Researcher: The target is a DUF4390 domain-containing protein from Gammaproteobacteria.

Target sequence: MAVLLLLSFGAWAQAQRFEIRSAYIEPSEGVYQLNATLVFDLAEGARAAIREGSPLTLDLEIVLHRSRKYWLDENIATLGQQYELNFHALSERYLVRNLNSGEQNSYPTLDAALDSLRVISNLPILDESLVMPGSRHEISLRAHLDVRTMPDALRFIVFWANDWRQTSEWYTWSPQI

Starting minibinder: SDSVDAILEAFFKSLGQEEIDDPKEKAREILNSVPDDGEEGEKIKARVKELAKRYLGVDLDDD

Predicted starting complex, target first:
């Protein structure tokens, strides 16, 4: 009798978490560049809102620390990187804009546009001059995903659509710099 | 507008694919959360009742 109930639970496993799967930096032309892989998905309601013109935002919060054993940590830099995904009804394409640089790319499908946000490539985050030789540095990365700009009449939906706003855990590592 | 209707419909369609303990109570709570914005608010409430019936199988007018 109990065995059938256990199988039912397996089919109803929770929705995929928003997380940072990996991240690293590489130097290029005097600047360290961030590379990261994000894992997320969107509910169909959020996808429909995007198709109807609501923007999706992805905000990356990047914190660089200098850490010392037996001494106070030092915040060296706090950076924000924003991306915006919009549907352009006239062209029927999805635009992803880097709001910091103004660079943008166009995609034929929502899934292709979302895939571009899942892979952060060569994002300049740290001038080499800010690196303190002989110190251990730590980078913390957190991502926020949000579909919240919508017609005023539908503002109430955010109270019922928790997965339209997602925040990752902090991803922290010590780069070799 | 068409955008409002499309977004509301997608929301309720997605909601109807979830396991909900008390669909009528949840639909009532959603209905009660609609802002009282006069005529526009009443149109949204009417649409919410329609979509709750269609996708959640509940009738919010039977009281």
């Amino acid at each position: 009798m109990a065995v059938l109930l256990l199988l039912s639970f397996g089919a109803w496993a929770q929705a995929q978490r928003f997380e940072i799967r990996s991240a690293y930096i590489e130097p290029s032309e005097g600047v360290y560049q961030l590379n990261a892989t994000l894992v997320f998905d969107l509910a169909e309601g959020a996808r429909a809102a995007i198709r109807e013109g609501s923007p999706l935002t992805l905000d990356l919060e990047i914190v660089l620390h200098r850490s010392r054993k037996y001494w106070l940590d030092e915040n060296i830099a706090t950076l924000g990187q924003q991306y915006e995904l919009n549907f352009h009804a006239l062209s029927e394409r999805y635009l992803v804009r880097n709001l910091n640089s103004g660079e943008q790319n166009s995609y034929p499908t929502l899934d292709a546009a979302l895939d571009s946000l899942r892979v952060i490539s060569n994002l300049p985050i740290l001038d080499e001059s800010l690196v303190m030789p002989g110190s251990r540095h730590e980078i913390s990365l957190r991502a926020h995903l949000d579909v919240r700009t919508m017609p005023d009449a539908l503002r109430f939906i955010v109270f019922w659509a928790n997965d339209w706003r997602q925040t990752s855990e902090w991803y922290t590592w010590s780069p070799q710099i | 507008s068409d955008s409002v209707d499309a977004i509301l419909e997608a929301f309720f369609k997605s909601l109807g694919q979830e396991e909900i303990d008390d669909p009528k109570e949840k639909a009532r709570e959603i209905l009660n959360s609609v802002p009282d914005d006069g005529e526009e608010g009443e149109k949204i409430k009417a649409r919410v009742k329609e979509l709750a019936k269609r996708y959640l199988g509940v009738d919010l007018d039977d009281d």

Modeller: All structures and outcomes here are computed predictions that only experiments could confirm.

Researcher: The first step changes the binder's Glu19 to Met and Ile44 to Phe. What happens?

Modeller: The pair ranks far lower, so the starting design remains the template, the best so far. Ile44, in helix 3, rests against target Ala153 and Phe156, whereas Phe trades the Phe156 contact for Leu154. Binder Ser3 also loses its hydrogen bond to target Glu52. Loop position 19 makes no lasting contact either way, so the bulky ring is a plausible cause, though not an isolated one.

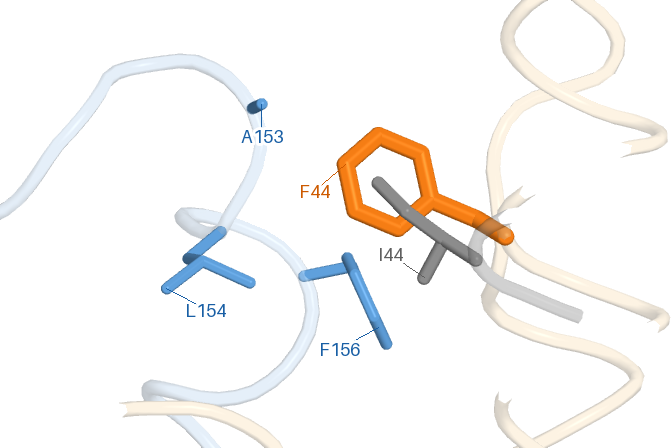
Ile44 to Phe beside target Ala153, Leu154 and Phe156, with the old side chain gray, the new one orange and target residues blue. Only one of the repeated predictions is pictured each time, with dashes for its possible hydrogen bonds; only those that persist from model to model count as bonds in the text.

Researcher: What about Ile7 to Val with Leu8 to Lys?

Modeller: They are predicted to be very damaging. In the template, both helix 1 residues touch target Leu154, and Ile7 also reaches Ala49, Glu52 and Pro151. The variant cannot be placed reliably. Shortening one side chain and charging the other probably suits this largely nonpolar patch poorly.

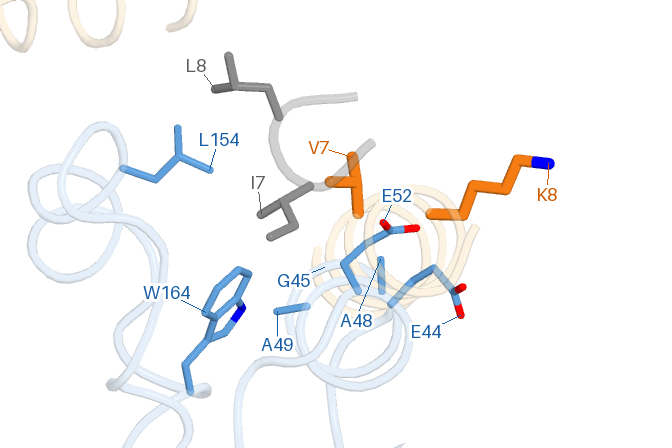
Ile7 to Val and Leu8 to Lys, laid onto the template's pose, near target Ala49, Glu52 and Leu154.

Researcher: And Val4 to Met with Lys26 to Ile?

Modeller: That design is much less likely to bind, by the model. Val4, in helix 1, sits against target Pro151 and Leu154, while Lys26, in helix 2, only grazes target Trp160. Met may be too long for its site, but there is no dependable bound structure to show that.

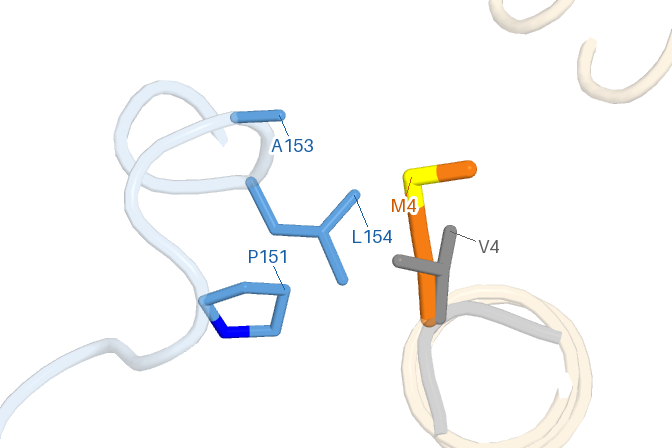
Val4 to Met beside target Pro151, Ala153 and Leu154.

Researcher: How do Ala10 to Gly and Phe11 to Val fare?

Modeller: They underperform in silico. Phe11, in helix 1, spans target Ile157, Trp160 and Ala161, but Val reaches only Trp160, and binder Ser33 stops resting against that ring. Gly10 gains a backbone hydrogen bond with target Gly45, which Ala barely reaches, and binder Ser14 now bonds to the backbone of target Glu44 and Gly45. These gains apparently cannot offset the lost aromatic surface or glycine's tendency to loosen helices.

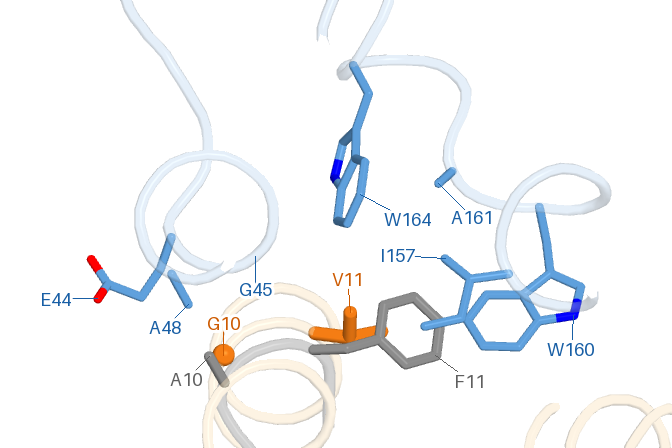
Ala10 to Gly and Phe11 to Val near target Gly45, Ile157, Trp160 and Ala161.

Researcher: What comes of Glu19 to Pro with Lys26 to Gln?

Modeller: This ranks far below the template. Position 19 still has no stable partner, and Gln26 skims target Trp160 much as Lys does. Binder Ser33 loses its hydrogen bond to Trp160. Proline might disturb the loop leading into helix 2, but the contacts explain little of so large a drop.

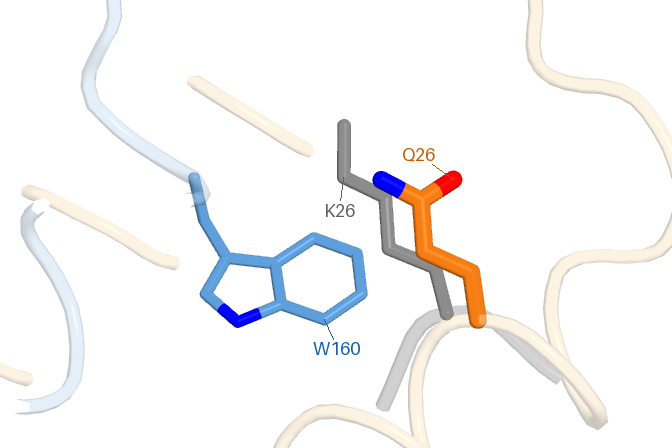
Lys26 to Gln beside target Trp160.

Researcher: Next, Phe11 to Tyr and Ile44 to Leu?

Modeller: The combination is predicted to be very harmful. The original residues cover target Ile157, Trp160 and Ala161 from helix 1, and Ala153 and Phe156 from helix 3. The variant has no trustworthy placement. An added hydroxyl or a relocated branch could fit these nonpolar surfaces badly, although both changes look conservative.

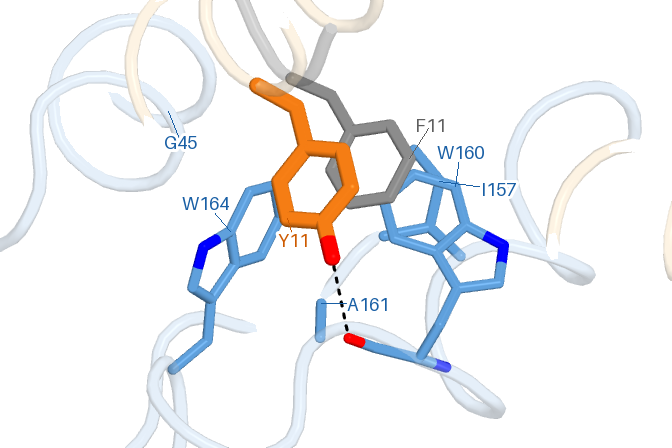
Phe11 to Tyr among target Ile157, Trp160, Ala161 and Trp164.

Researcher: What about Phe11 to Trp with Ser14 to Asp?

Modeller: This pair outperforms the starting design in silico and becomes the template. Trp11 keeps target Ile157 and Trp160 and exchanges Ala161 for Phe156. Further along helix 1, where Ser14 hardly meets the target, Asp lies against Ala43 and Glu44 and hydrogen-bonds to the backbone of Glu44 and Gly45. A carboxylate suits the exposed amide groups at the start of a helix, and the larger ring plausibly suits the aromatic patch. Either mutation, or both, could account for the gain.

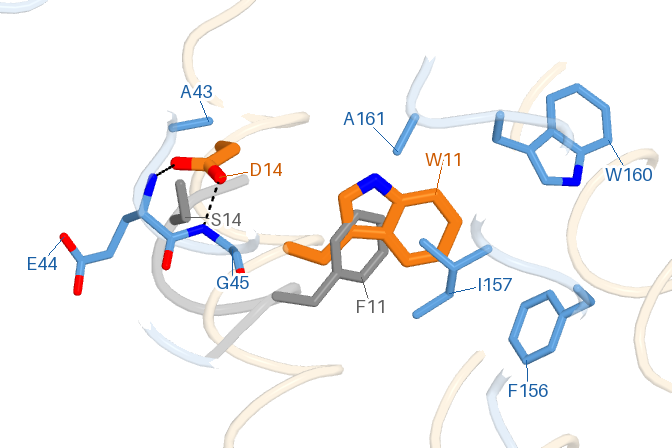
Phe11 to Trp and Ser14 to Asp with target Ala43, Glu44, Gly45, Phe156, Ile157 and Trp160.

Researcher: On that template, what do Ala6 to Tyr and Glu40 to Lys do?

Modeller: They make binding much less likely, by the model. Tyr6, in helix 1, keeps alanine's contact with target Glu52 and adds Ala48. In helix 3, Lys40 all but gives up the contact Glu makes with target Ala153. The extra bulk or the charge reversal may be responsible, and this step cannot separate them.

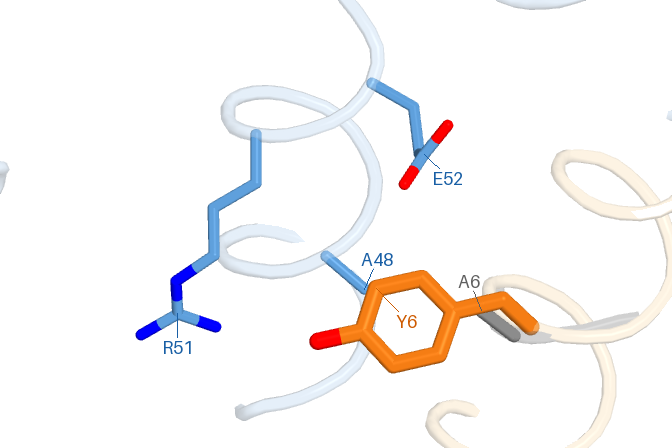
Ala6 to Tyr near target Ala48, Arg51 and Glu52.

Researcher: And Ile7 to Met with Glu29 to Gln?

Modeller: The variant ranks far lower. Ile7 bridges target Ala48, Ala49 and Glu52 on one side and Leu154 on the other. Met keeps Leu154 and finds Met150 but leaves the first group, and binder Ser3 loses its bond to Glu52. Gln29, in helix 2, meets target Trp160 as Glu does, so the lost bridge seems the likelier cause.

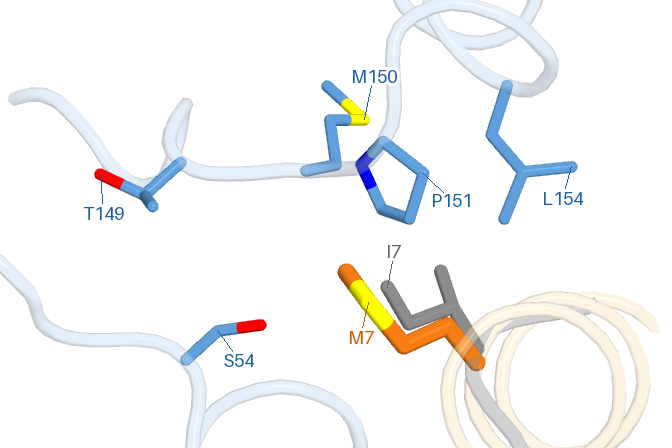
Ile7 to Met, with the old binder laid onto the new pose, near target Met150, Pro151 and Leu154.

Researcher: How about Val4 to Asp and Asp14 to Ile?

Modeller: Together they are predicted to be severely damaging, and no convincing complex emerges. The likely problem is mismatched chemistry at both sites: a charge replaces the valine against target Leu154, and an Ile side chain cannot hydrogen-bond to the backbone of target Glu44 and Gly45.

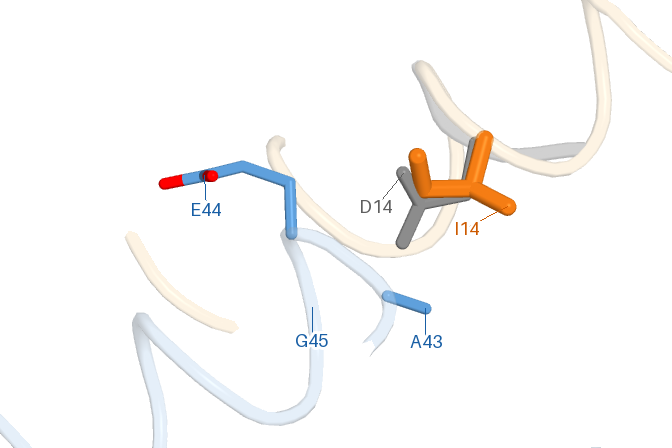
Asp14 to Ile, laid onto the template's pose, beside target Ala43, Glu44 and Gly45.

Researcher: What happens with Val4 to Met and Ile30 to Gln?

Modeller: They underperform heavily in silico. In the template, Val4 touches target Leu154, and Ile30, in helix 2, supports target Trp160. The variant's position is uncertain, but a polar amide may be a poor substitute for hydrocarbon against that ring.

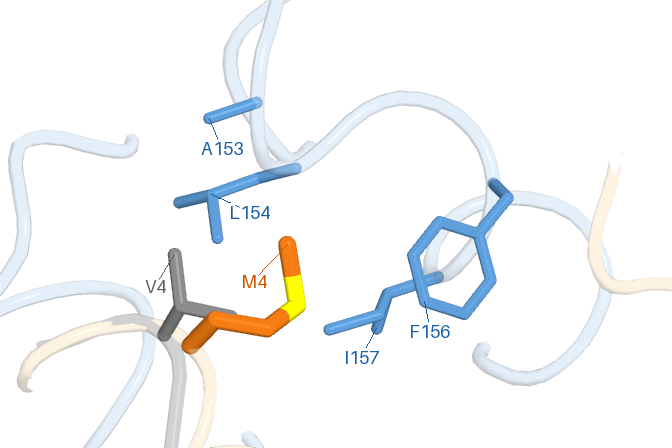
Val4 to Met near target Ala153, Leu154, Phe156 and Ile157.

Researcher: And Val4 to Met with Asp14 to His?

Modeller: This also ranks far lower, without a reliable binding arrangement. His probably cannot reproduce the way Asp accepts hydrogen bonds from target Glu44 and Gly45. Every design with Met4 fares poorly, which casts suspicion on a long side chain beside target Leu154, but that mutation never appears alone.

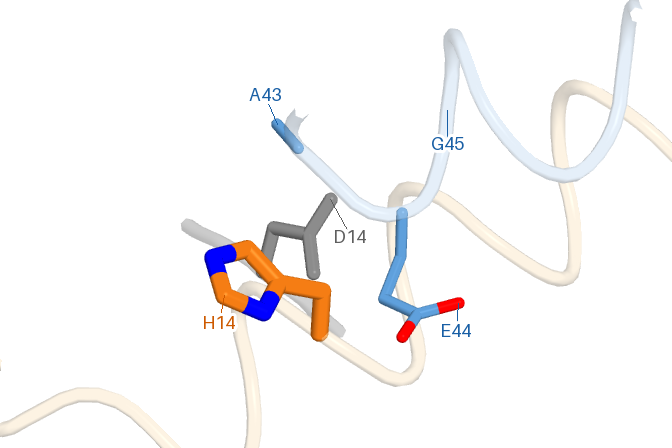
Asp14 to His beside target Ala43, Glu44 and Gly45.

Researcher: What about Ser3 to Ala with Ile44 to Val?

Modeller: The pair is predicted to be advantageous, and both mutations join the template. Ala3, early in helix 1, still touches target Glu52 without serine's hydrogen bond, so that bond appears dispensable. Binder Val44 keeps target Phe156 and releases Ala153. Alanine may steady the helix, and valine retains the branching near the backbone that Phe and Leu lack. The contacts alone do not explain the gain or assign it to either mutation.

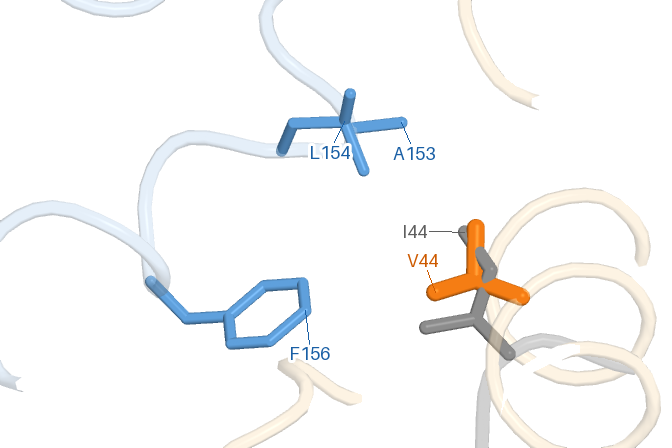
Ile44 to Val beside target Ala153, Leu154 and Phe156.

Researcher: From there, how do Ala6 to Ile and Pro35 to Val fare?

Modeller: They are predicted to be strongly harmful. Ile6 only brushes target Ala48 and Glu52, whereas Ala sits against Glu52. Loop residue Pro35 lies on target Arg155 and Phe156, but Val scarcely reaches Phe156. The binder shifts: its Trp11 finds target Phe159 and Asp163, and its Lys26 forms a salt bridge with Asp163. Meanwhile its Val4, Leu8 and Trp11 lose target Pro151, Leu154 and Phe156, respectively. A small residue at 6 and a rigid loop may help hold the original seating.

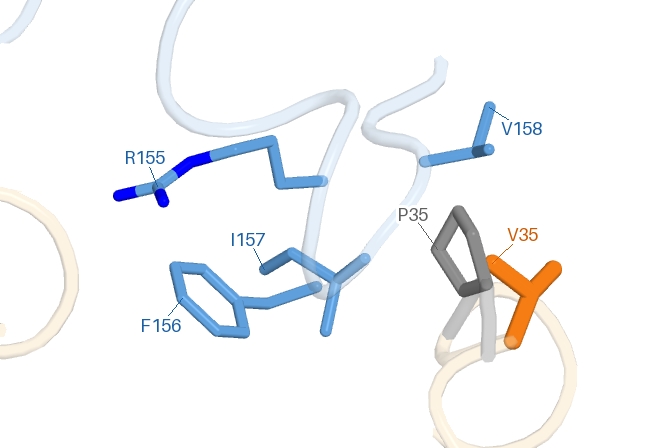
Pro35 to Val near target Arg155, Phe156, Ile157 and Val158.

Researcher: Next, Ile30 to Tyr and Glu40 to Leu?

Modeller: By the model, this design is far less likely to bind. Ile30 meets target Trp160 and Glu40 meets target Ala153 in the template, but the replacements cannot be located with confidence. Since both Gln and Tyr at 30 occur in losing pairs, that site may prefer an aliphatic side chain.

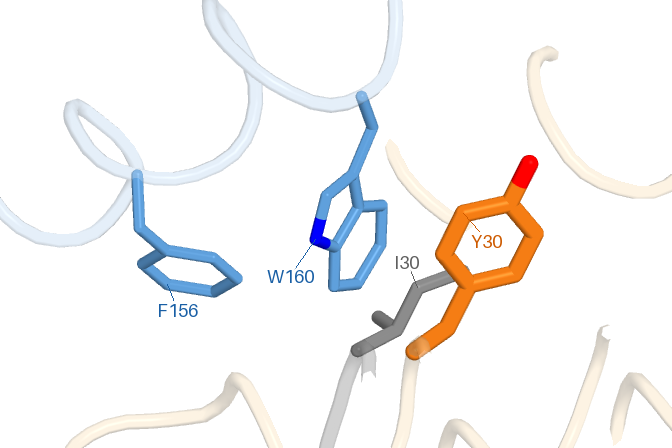
Ile30 to Tyr beside target Phe156 and Trp160.

Researcher: And Glu19 to Leu with Glu29 to Met?

Modeller: These are predicted to be tolerated, ranking about level with the template, which stays unchanged. Leu19 has no steady partner, and Met29 rests on target Trp160 as Glu does. That contact may depend more on the side chain's carbon stem than on its charge.

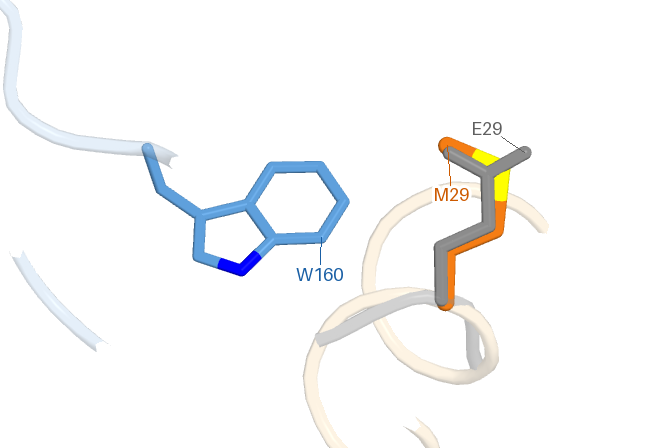
Glu29 to Met beside target Trp160.

Researcher: Which design is best overall?

Modeller: The one carrying Ser3 to Ala, Phe11 to Trp, Ser14 to Asp and Ile44 to Val. It ranks far higher than the start, and its interface is predicted with confidence.

Final sequence: SDAVDAILEAWFKDLGQEEIDDPKEKAREILNSVPDDGEEGEKVKARVKELAKRYLGVDLDDD

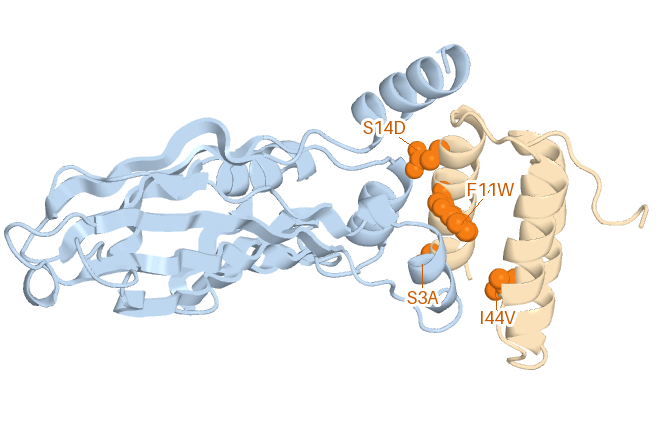
The final complex, with the target pale blue, the binder pale orange and side chains that differ from the start as orange spheres.

Researcher: What does this target want from a binder?

Modeller: The predictions favor close nonpolar cover of target Leu154, Phe156 and Trp160. Binder Val4, Ile7 and Leu8 surround Leu154, with Ile7 also bridging to target Ala49 and Glu52. A large aromatic, Trp11, spans target Phe156, Ile157 and Trp160. The binder's compact Val34, Pro35 and Val44 gather around Phe156, while its Glu29, Ile30 and hydrogen-bonding Ser33 meet Trp160.

They also favor Asp14 against the backbone of target Glu44 and Gly45, and small residues at binder positions 3 and 6 facing target Glu52. Binder Asp37 forms a salt bridge with target Arg155 but lies near the like-charged Asp152, and its value is untested.

The predictions disfavor charges at binder positions 4 and 8, Met at 4 or 7, bulk at 6, Val or Tyr at 11, Phe or Leu at 44, and replacing Asp14, Ile30 or Pro35. Because every mutation comes paired with another, each of these single-position preferences remains an inference.